The target is prephenate dehydrogenase from Thalassotalea.

Target sequence: MNKSIEKHLIENISQLLKRSLKVDATLTELRADKQANFQSIFPQNGDFTVKADTFQPYIEEIANELLVWQQTQNNELLATMVKKIELLYSLIGKFESLYQQQ

Starting minibinder sequence: MMSEEERRRFLRLLRRLEELAERMEDDEVIELIRFLIERMERSPDPEFREFVGALLDEIIEAAEQ

Predicted structure:
Amino acid sequence: MNKSIEKHLIENISQLLKRSLKVDATLTELRADKQANFQSIFPQNGDFTVKADTFQPYIEEIANELLVWQQTQNNELLATMVKKIELLYSLIGKFESLYQQQ
Amino acid sequence: MMSEEERRRFLRLLRRLEELAERMEDDEVIELIRFLIERMERSPDPEFREFVGALLDEIIEAAEQ
Repeated sequence: MNKSIEKHLIENISQLLKRSLKVDATLTELRADKQANFQSIFPQNGDFTVKADTFQPYIEEIANELLVWQQTQNNELLATMVKKIELLYSLIGKFESLYQQQ
Repeated sequence: MMSEEERRRFLRLLRRLEELAERMEDDEVIELIRFLIERMERSPDPEFREFVGALLDEIIEAAEQ
């Protein structure tokens, strides 16, 4: 069971990371022209402790929590990771809709 | 917005939770399952719903053993 849960977590963290590569590249270009404010997309960190101007550090926080969860099997940590993943899917999807849609 | 297939899956998850809750009187696992079902139901993102559904299948199946 726990290896199956870990697999789903890894797959979705990987999916978020893959999607974040294009989003973060676009963010970097927009900030170089002073046209983007990451905080207008990410106005509340939720349970995240990191503060960054791109999505990748937030995904890394979840990946580090996965390592802790592998050792502890803590249900509250799992619930927290799920909430963070939920927020990232929502925000990355919002960015893609605003800046990468045709 | 859940498709018809997702709605049927959601209702089956609620039924399985109800049956588990009758057998398991005190359980952090029951509360985790409730939490995950609620997040799944409220999310507009189909990829997230599929992720949580997969987690629920694993957690509920283990608890049913």

All structures and binding effects described here come from computation, and none was measured.

## Variant 1: D45I and F51L

The binder swaps D45I and F51L were together predicted to be beneficial. In a binder loop, D45 had only grazed target Y89, whereas I45 lay against both Y89 and S90, plausibly because a nonpolar side chain suits an aromatic ring better than a carboxylate does. On binder helix 3, the smaller L51 kept target H8, N12 and I85 but no longer reached L9 or V82.

Nearby, binder S43 gained a hydrogen bond to target E86, while binder E47 lost one to target Q15 and binder F48 drew away from target I85 and Y89. Neither swap could be credited alone, and both entered the working design.

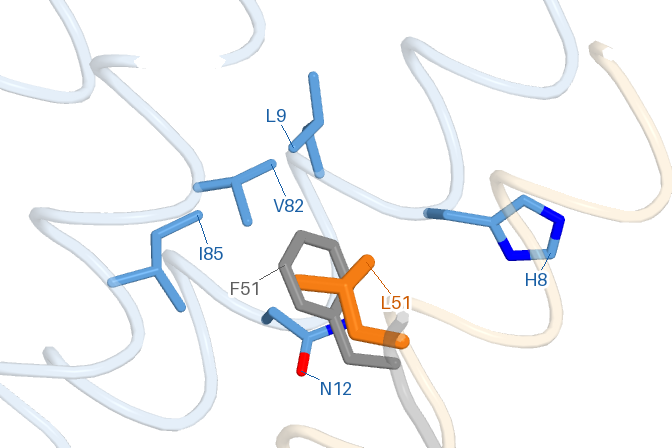
F51L, with the old side chain in gray, the new one in orange, and target H8, L9, N12, V82 and I85 in blue. Here and below, any dashes link polar atoms that lie close in one sampled model; some don't hold up in repeat predictions, and the text doesn't count them.

## Variant 2: F35L and E58M

Combining F35L with E58M was expected to reduce affinity sharply. On binder helix 2, F35 had spanned target A79 and K83, but leucine reached only A79. On helix 3, M58 kept the glutamate's contacts with target S4 and I5 and added M1 and H8, while binder I59 lost target I5. The methionine's wider reach apparently could not make up for removing the ring, the charge or both. The working design was unchanged.

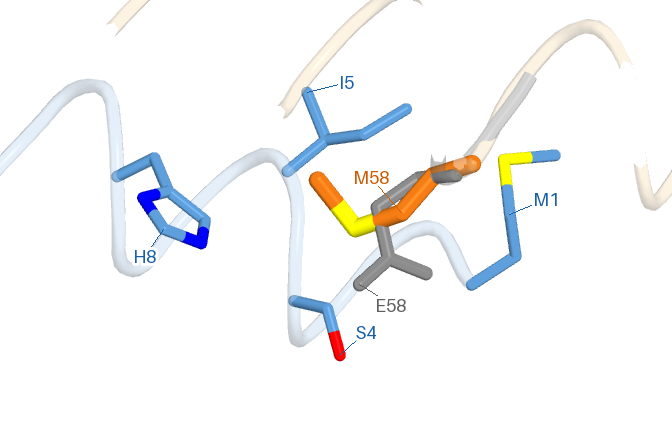
E58M beside target M1, S4, I5 and H8.

## Variant 3: L36F and L55K

With L36F and L55K, the binder was far less likely to bind, by the model. Binder L36 had rested on target V82 and binder L55 on target I5, but the variant could not be placed reliably, so its contacts were unknown. A charge facing the nonpolar I5 was a plausible cause, although this pair alone could not rule out the bulkier phenylalanine. Neither swap was kept.

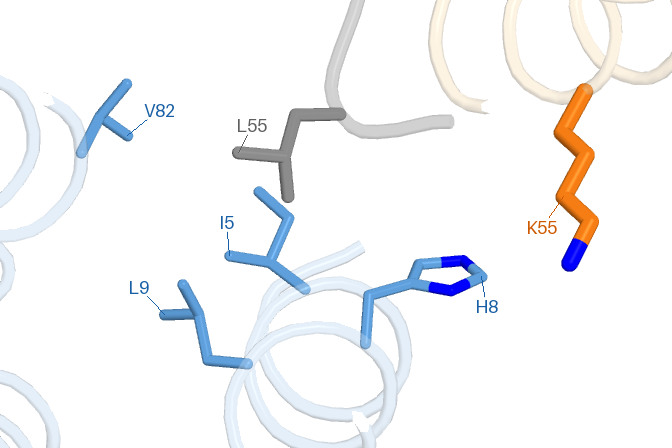
L55K, overlaid on the earlier design's pose, with target I5, H8, L9 and V82.

## Variant 4: F35I and F48Y

The pair F35I and F48Y was predicted to be strongly deleterious. Binder I35 had no consistent contact where phenylalanine had met target A79 and K83. On helix 3, Y48 still lay against target V82 and E86, and binder L55 added target H8. Losing the ring at position 35 may have been costly, as may placing a hydroxyl near a nonpolar surface at 48. Both phenylalanines stayed in the working design.

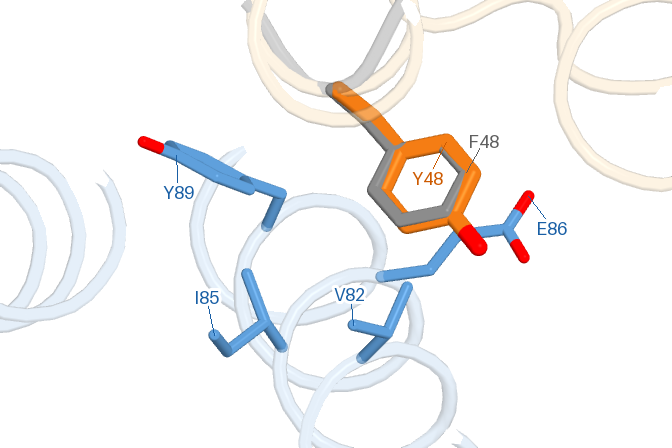
F48Y among target V82, I85, E86 and Y89.

## Variant 5: L32F and F48Y

When F48Y was paired with L32F, predicted affinity fell steeply. Binder L32 had touched target N75, and F32 extended to L78 and A79 as well. Binder Y48 retained target V82 and E86 and formed a hydrogen bond to the V82 backbone. These added contacts did not explain the result. Tyrosine at 48 was suspect because it also appeared in variant 4, but it had not been isolated. The variant was set aside.

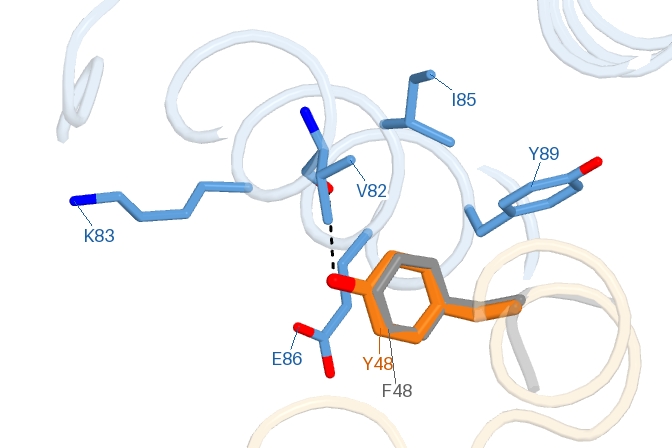
F48Y with target V82, K83, I85, E86 and Y89.

## Variant 6: L55K and A62D

Introducing L55K and A62D made binding much less likely in the model. These helix 3 positions had met target I5 and M1, respectively, and no dependable bound arrangement emerged after the swaps. Each put a charge opposite a hydrophobic side chain, which offers little to repay the loss of surrounding water. Either could have been responsible, and neither was carried forward.

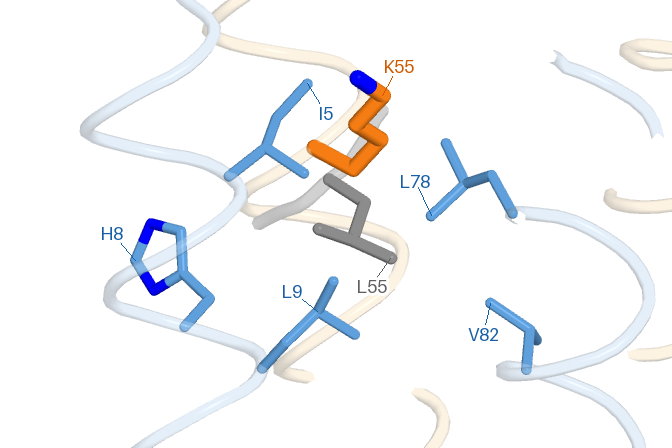
L55K, superimposed on the earlier design's pose, near target I5, H8, L9, L78 and V82.

## Variant 7: L36F and R39V

Together, L36F and R39V were predicted to be roughly neutral. Binder F36 reached beyond target V82 to L78 and A79, and binder L55 picked up target H8. Binder R39 had leaned on target K83 and formed a salt bridge with E86, whereas V39 merely brushed E86.

Better packing may have offset the lost salt bridge, or both changes may have mattered little. The tolerance of F36 here also pointed to L55K as the likelier problem in variant 3. The working design stayed as it was.

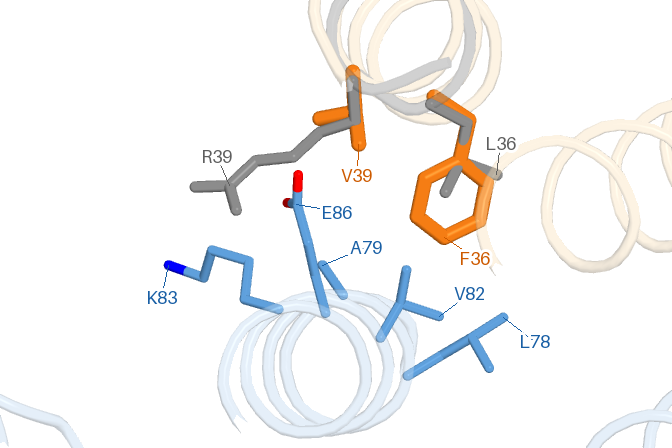
L36F and R39V facing target L78, A79, V82, K83 and E86.

## Variant 8: L32M and L55E

The swaps L32M and L55E were expected to reduce affinity greatly. The leucines had contacted target N75 and I5, respectively, but the variant's position on the target was uncertain. Methionine is a fairly conservative replacement, so suspicion fell on the glutamate. Charges of both signs at binder position 55 had now accompanied large predicted losses, suggesting that target I5 needed a nonpolar partner. Both leucines were retained.

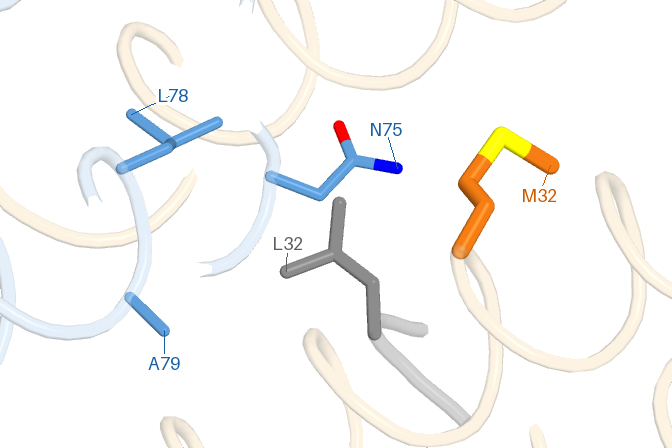
L32M, overlaid on the earlier design's pose, with target N75, L78 and A79.

## Variant 9: E19R and A54N

A binder carrying E19R and A54N was more likely to bind, by the model. Binder position 19, on helix 1, had no persistent target contact before or after the swap. On helix 3, N54 sat against target H8 just as alanine had. A polar amide might suit the histidine, or the charge reversal might act at a distance, but the contacts showed no clear cause. Both swaps joined the working design.

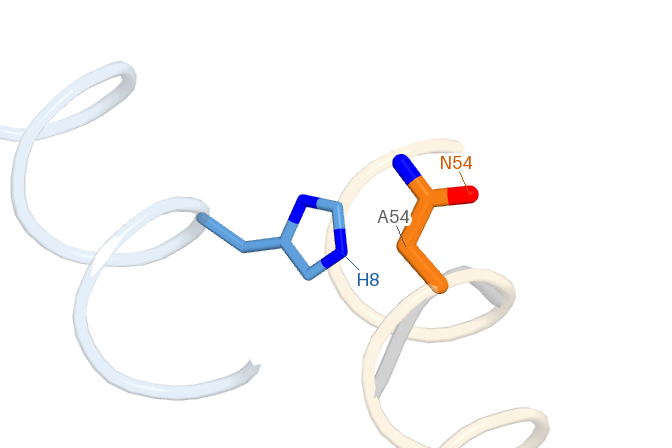
A54N next to target H8.

## Variant 10: L51F and N54G

The reversion L51F, made with N54G, was predicted to be deleterious. Binder F51 regained target L9 and V82, and the binder backbone at 51 and 55 formed hydrogen bonds to target H8. However, G54 hardly reached H8, binder L55 lost target I5, and the salt bridge from binder E47 to target R19 disappeared. The larger ring may have shifted helix 3, and glycine tends to destabilize helices. The working design kept L51 and N54.

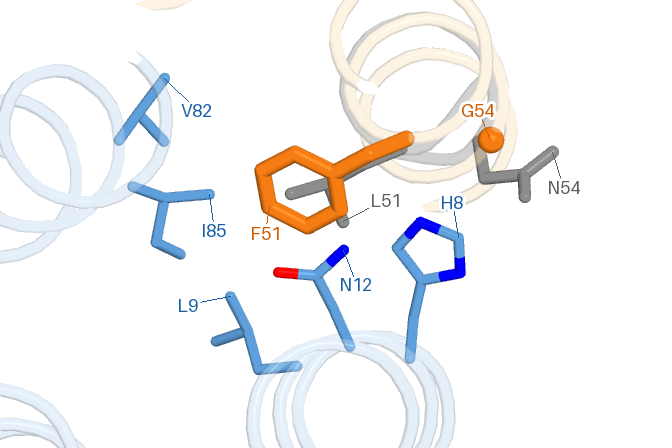
L51F and N54G with target H8, L9, N12, V82 and I85.

## Variant 11: L32K and R39F

For L32K with R39F, the model predicted a large loss of affinity. The binder adopted a different pose in which neither new side chain held a steady contact. Gone were the contact of binder L32 with target N75 and those of binder R39 with target K83 and E86. Since variant 7 had tolerated losing the E86 salt bridge, that loss alone seemed an incomplete explanation, and the new charge or ring may have disturbed helix 2. The swaps were dropped.

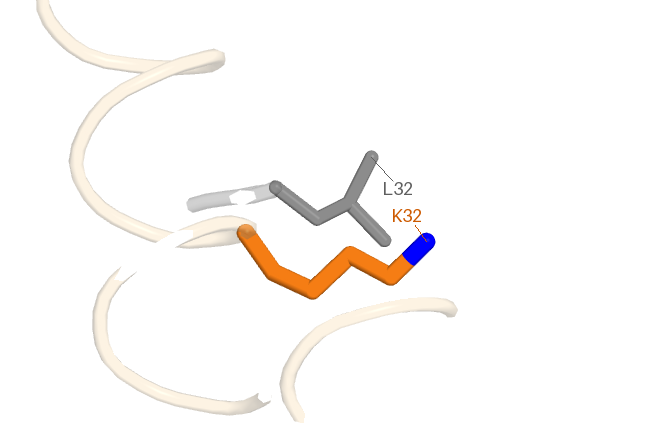
L32K, with the old binder laid onto the new pose and no target residue near enough to draw.

## Variant 12: L51A and E58Q

Pairing L51A with E58Q was predicted to be highly deleterious. Where binder L51 had met target H8, N12 and I85, alanine only skimmed N12, and binder I45 also lost target Y89. Binder Q58 kept target S4 and I5, adding a hydrogen bond to S4 and a contact with H8. The likelier cause was therefore the space left at position 51, which a methyl group could not fill. The working design did not change.

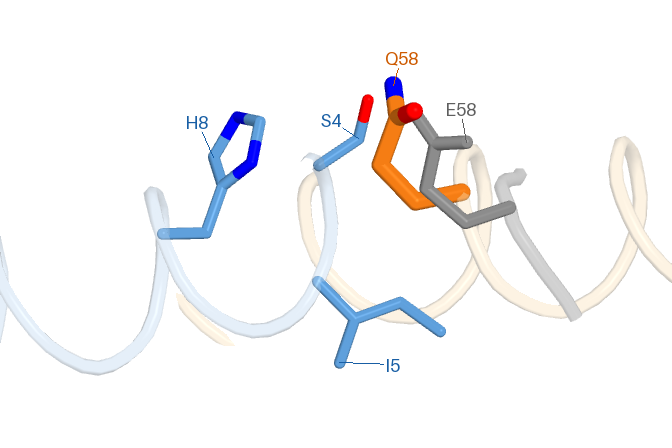
E58Q alongside target S4, I5 and H8.

## Variant 13: E28R and E58D

E28R and E58D were jointly expected to reduce affinity. Binder position 28 remained at the fringe of target N75 despite its reversed charge. The shorter D58 stayed against target I5 but exchanged the glutamate's packing on target S4 for a hydrogen bond. Side-chain reach at 58 may have mattered more than that bond, though an effect of R28 could not be excluded. Neither swap was adopted.

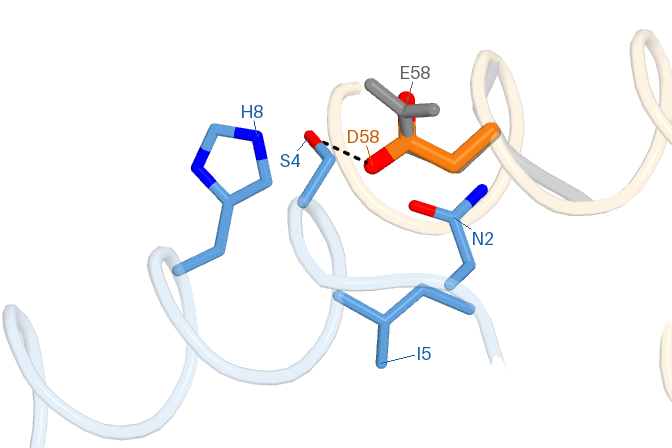
E58D with target N2, S4, I5 and H8.

## Variant 14: L36V and L51E

With L36V and L51E in place, binding became far less likely, by the model. The binder sat differently, with V36 no longer holding target V82 and E51 parted from target H8, N12 and I85. Burying a carboxylate beside I85 would probably be costly, and valine is both shorter than leucine and less suited to a helix. The working design kept both leucines.

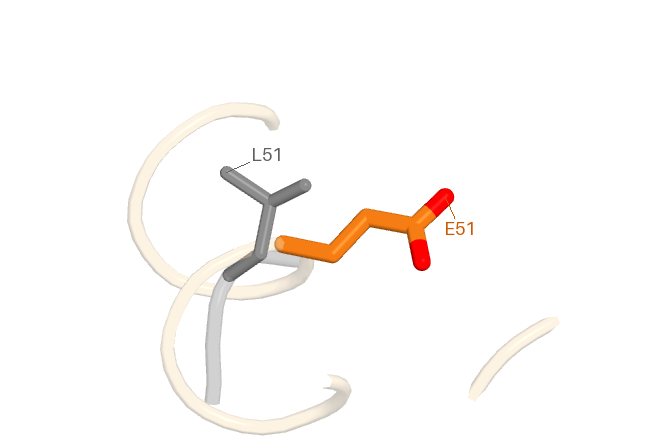
L51E, with the old binder superimposed on the new pose and no target residue close enough to show.

## Variant 15: E28S and G53I

The combination of E28S and G53I was expected to enhance affinity. Binder S28 formed a hydrogen bond to target N75, which the glutamate had only grazed. Further along helix 2, L32 gained target L78 and A79, and F35 gained target V82. In exchange, binder L36, R39 and I59 lost their contacts with target V82, K83 and I5, respectively.

The small serine may have let helix 2 settle differently. Binder position 53 had no regular target contact with either residue, but replacing glycine could have steadied helix 3. Both swaps were taken into the working design, their separate contributions unknown.

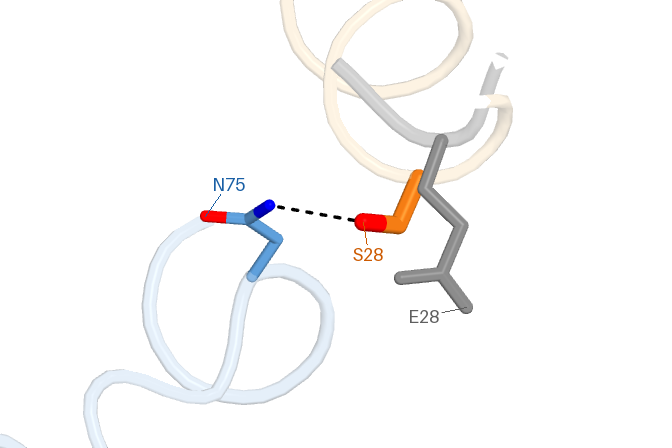
E28S beside target N75.

## Variant 16: V29L and F48L

V29L and F48L left predicted affinity about the same. Binder position 29 stayed in marginal contact with target N75. Binder L48 kept target E86 but lost V82, while binder L36, I45 and L51 picked up target V82, E86 and L9, respectively. Neighboring side chains thus seemed able to compensate for a smaller hydrophobic residue at 48. The working design retained V29 and F48.

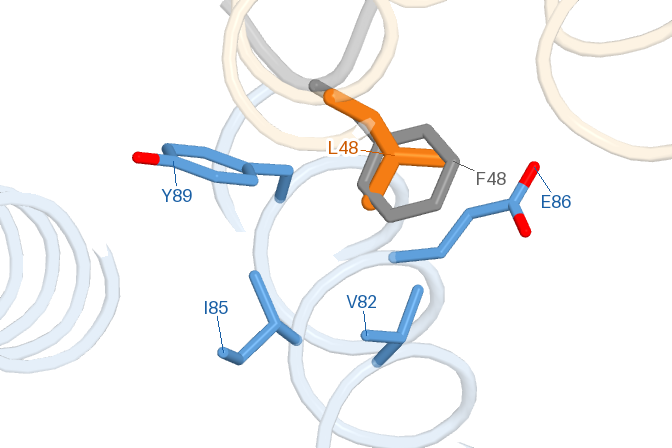
F48L among target V82, I85, E86 and Y89.

## Variant 17: E47S and F48A

Shortening adjacent side chains through E47S and F48A was predicted to be severely deleterious. Binder E47 had formed a salt bridge with target R19 and lain against Y89, while binder F48 had covered target V82 and E86. The variant gave no trustworthy complex. Removing charge pairing and hydrophobic bulk together probably left this end of helix 3 with too little to hold it, and the swaps were discarded.

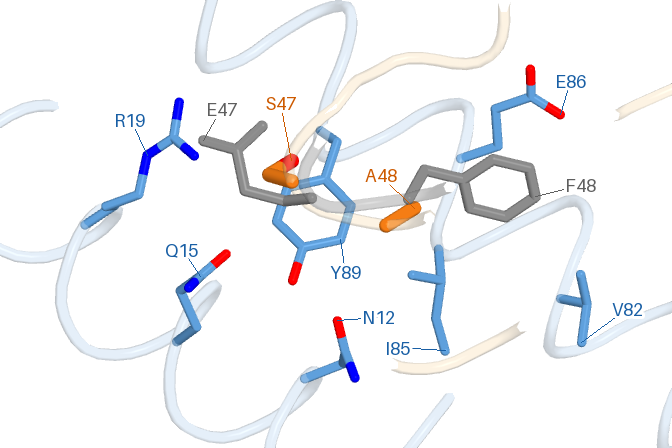
E47S and F48A, overlaid on the earlier design's pose, with target N12, Q15, R19, V82, I85, E86 and Y89.

## Variant 18: F48K and L51K

The double swap F48K and L51K was expected to weaken binding greatly. Binder F48 had contacted target V82 and E86, and binder L51 had contacted target H8, N12 and I85. With the lysines, the model found no convincing placement. Although lysine could in principle pair with target E86, burying charges over V82 and I85 likely cost more than that could return. The working design was left intact.

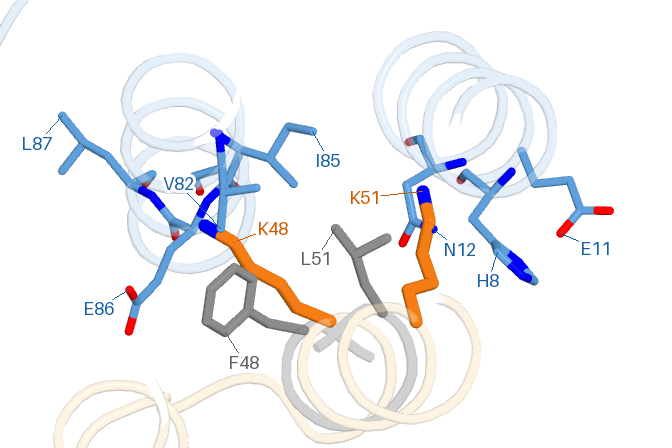
F48K and L51K, laid onto the earlier design's pose, with target H8, E11, N12, V82, I85, E86 and L87.

## The final design and the target's preferences

The best design overall was variant 15, which carried E19R, E28S, D45I, F51L, G53I and A54N. By the model, it was far more likely to bind than the starting design, and its interface was predicted with confidence.

Final sequence: MMSEEERRRFLRLLRRLERLAERMEDDSVIELIRFLIERMERSPIPEFRELVINLLDEIIEAAEQ

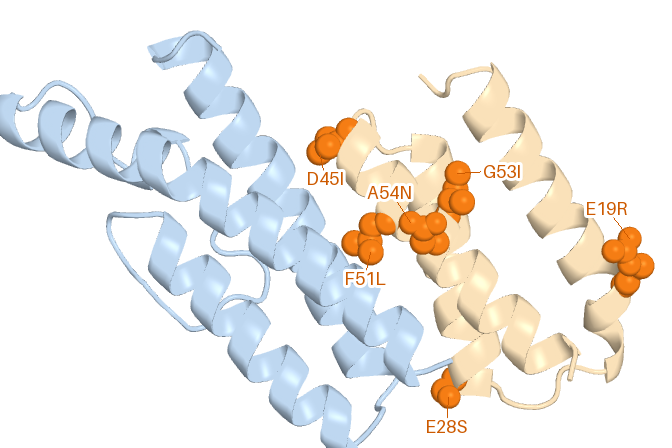
The whole final complex, with the target in pale blue, the binder in pale orange, and side chains that differ from the start as orange spheres.

The predictions favored a hydrophobic strip along binder helix 3. Position 48, by target V82 and E86, accepted phenylalanine or leucine. Leucine was favored at 51, against target H8, N12 and I85, and at 55, against target I5. On binder helix 2, the preferred designs kept nonpolar L32 over target N75, L78 and A79, and aromatic F35 over target A79, V82 and K83. In the binder loop, I45 extended this surface to target Y89 and S90.

Around that core, the predictions favored polar partners: a small hydrogen-bonding S28 for target N75, S43 and R39 for target E86, acidic E47 for target R19, N54 for target H8, and the long E58 for target S4 and I5. Binder R39 appeared replaceable, at least by valine alongside L36F.

The changes to avoid, by the model, were charges at binder positions 32, 48, 51 and 55, alanine at 48 or 51, tyrosine at 48, loss of the ring at 35, and glycine within helix 3. Because the swaps came in pairs, each of these preferences remained an inference. Extra contacts or hydrogen bonds did not by themselves signal higher predicted affinity, and the favored designs kept the hydrophobic core filled and uncharged while adjusting its edges.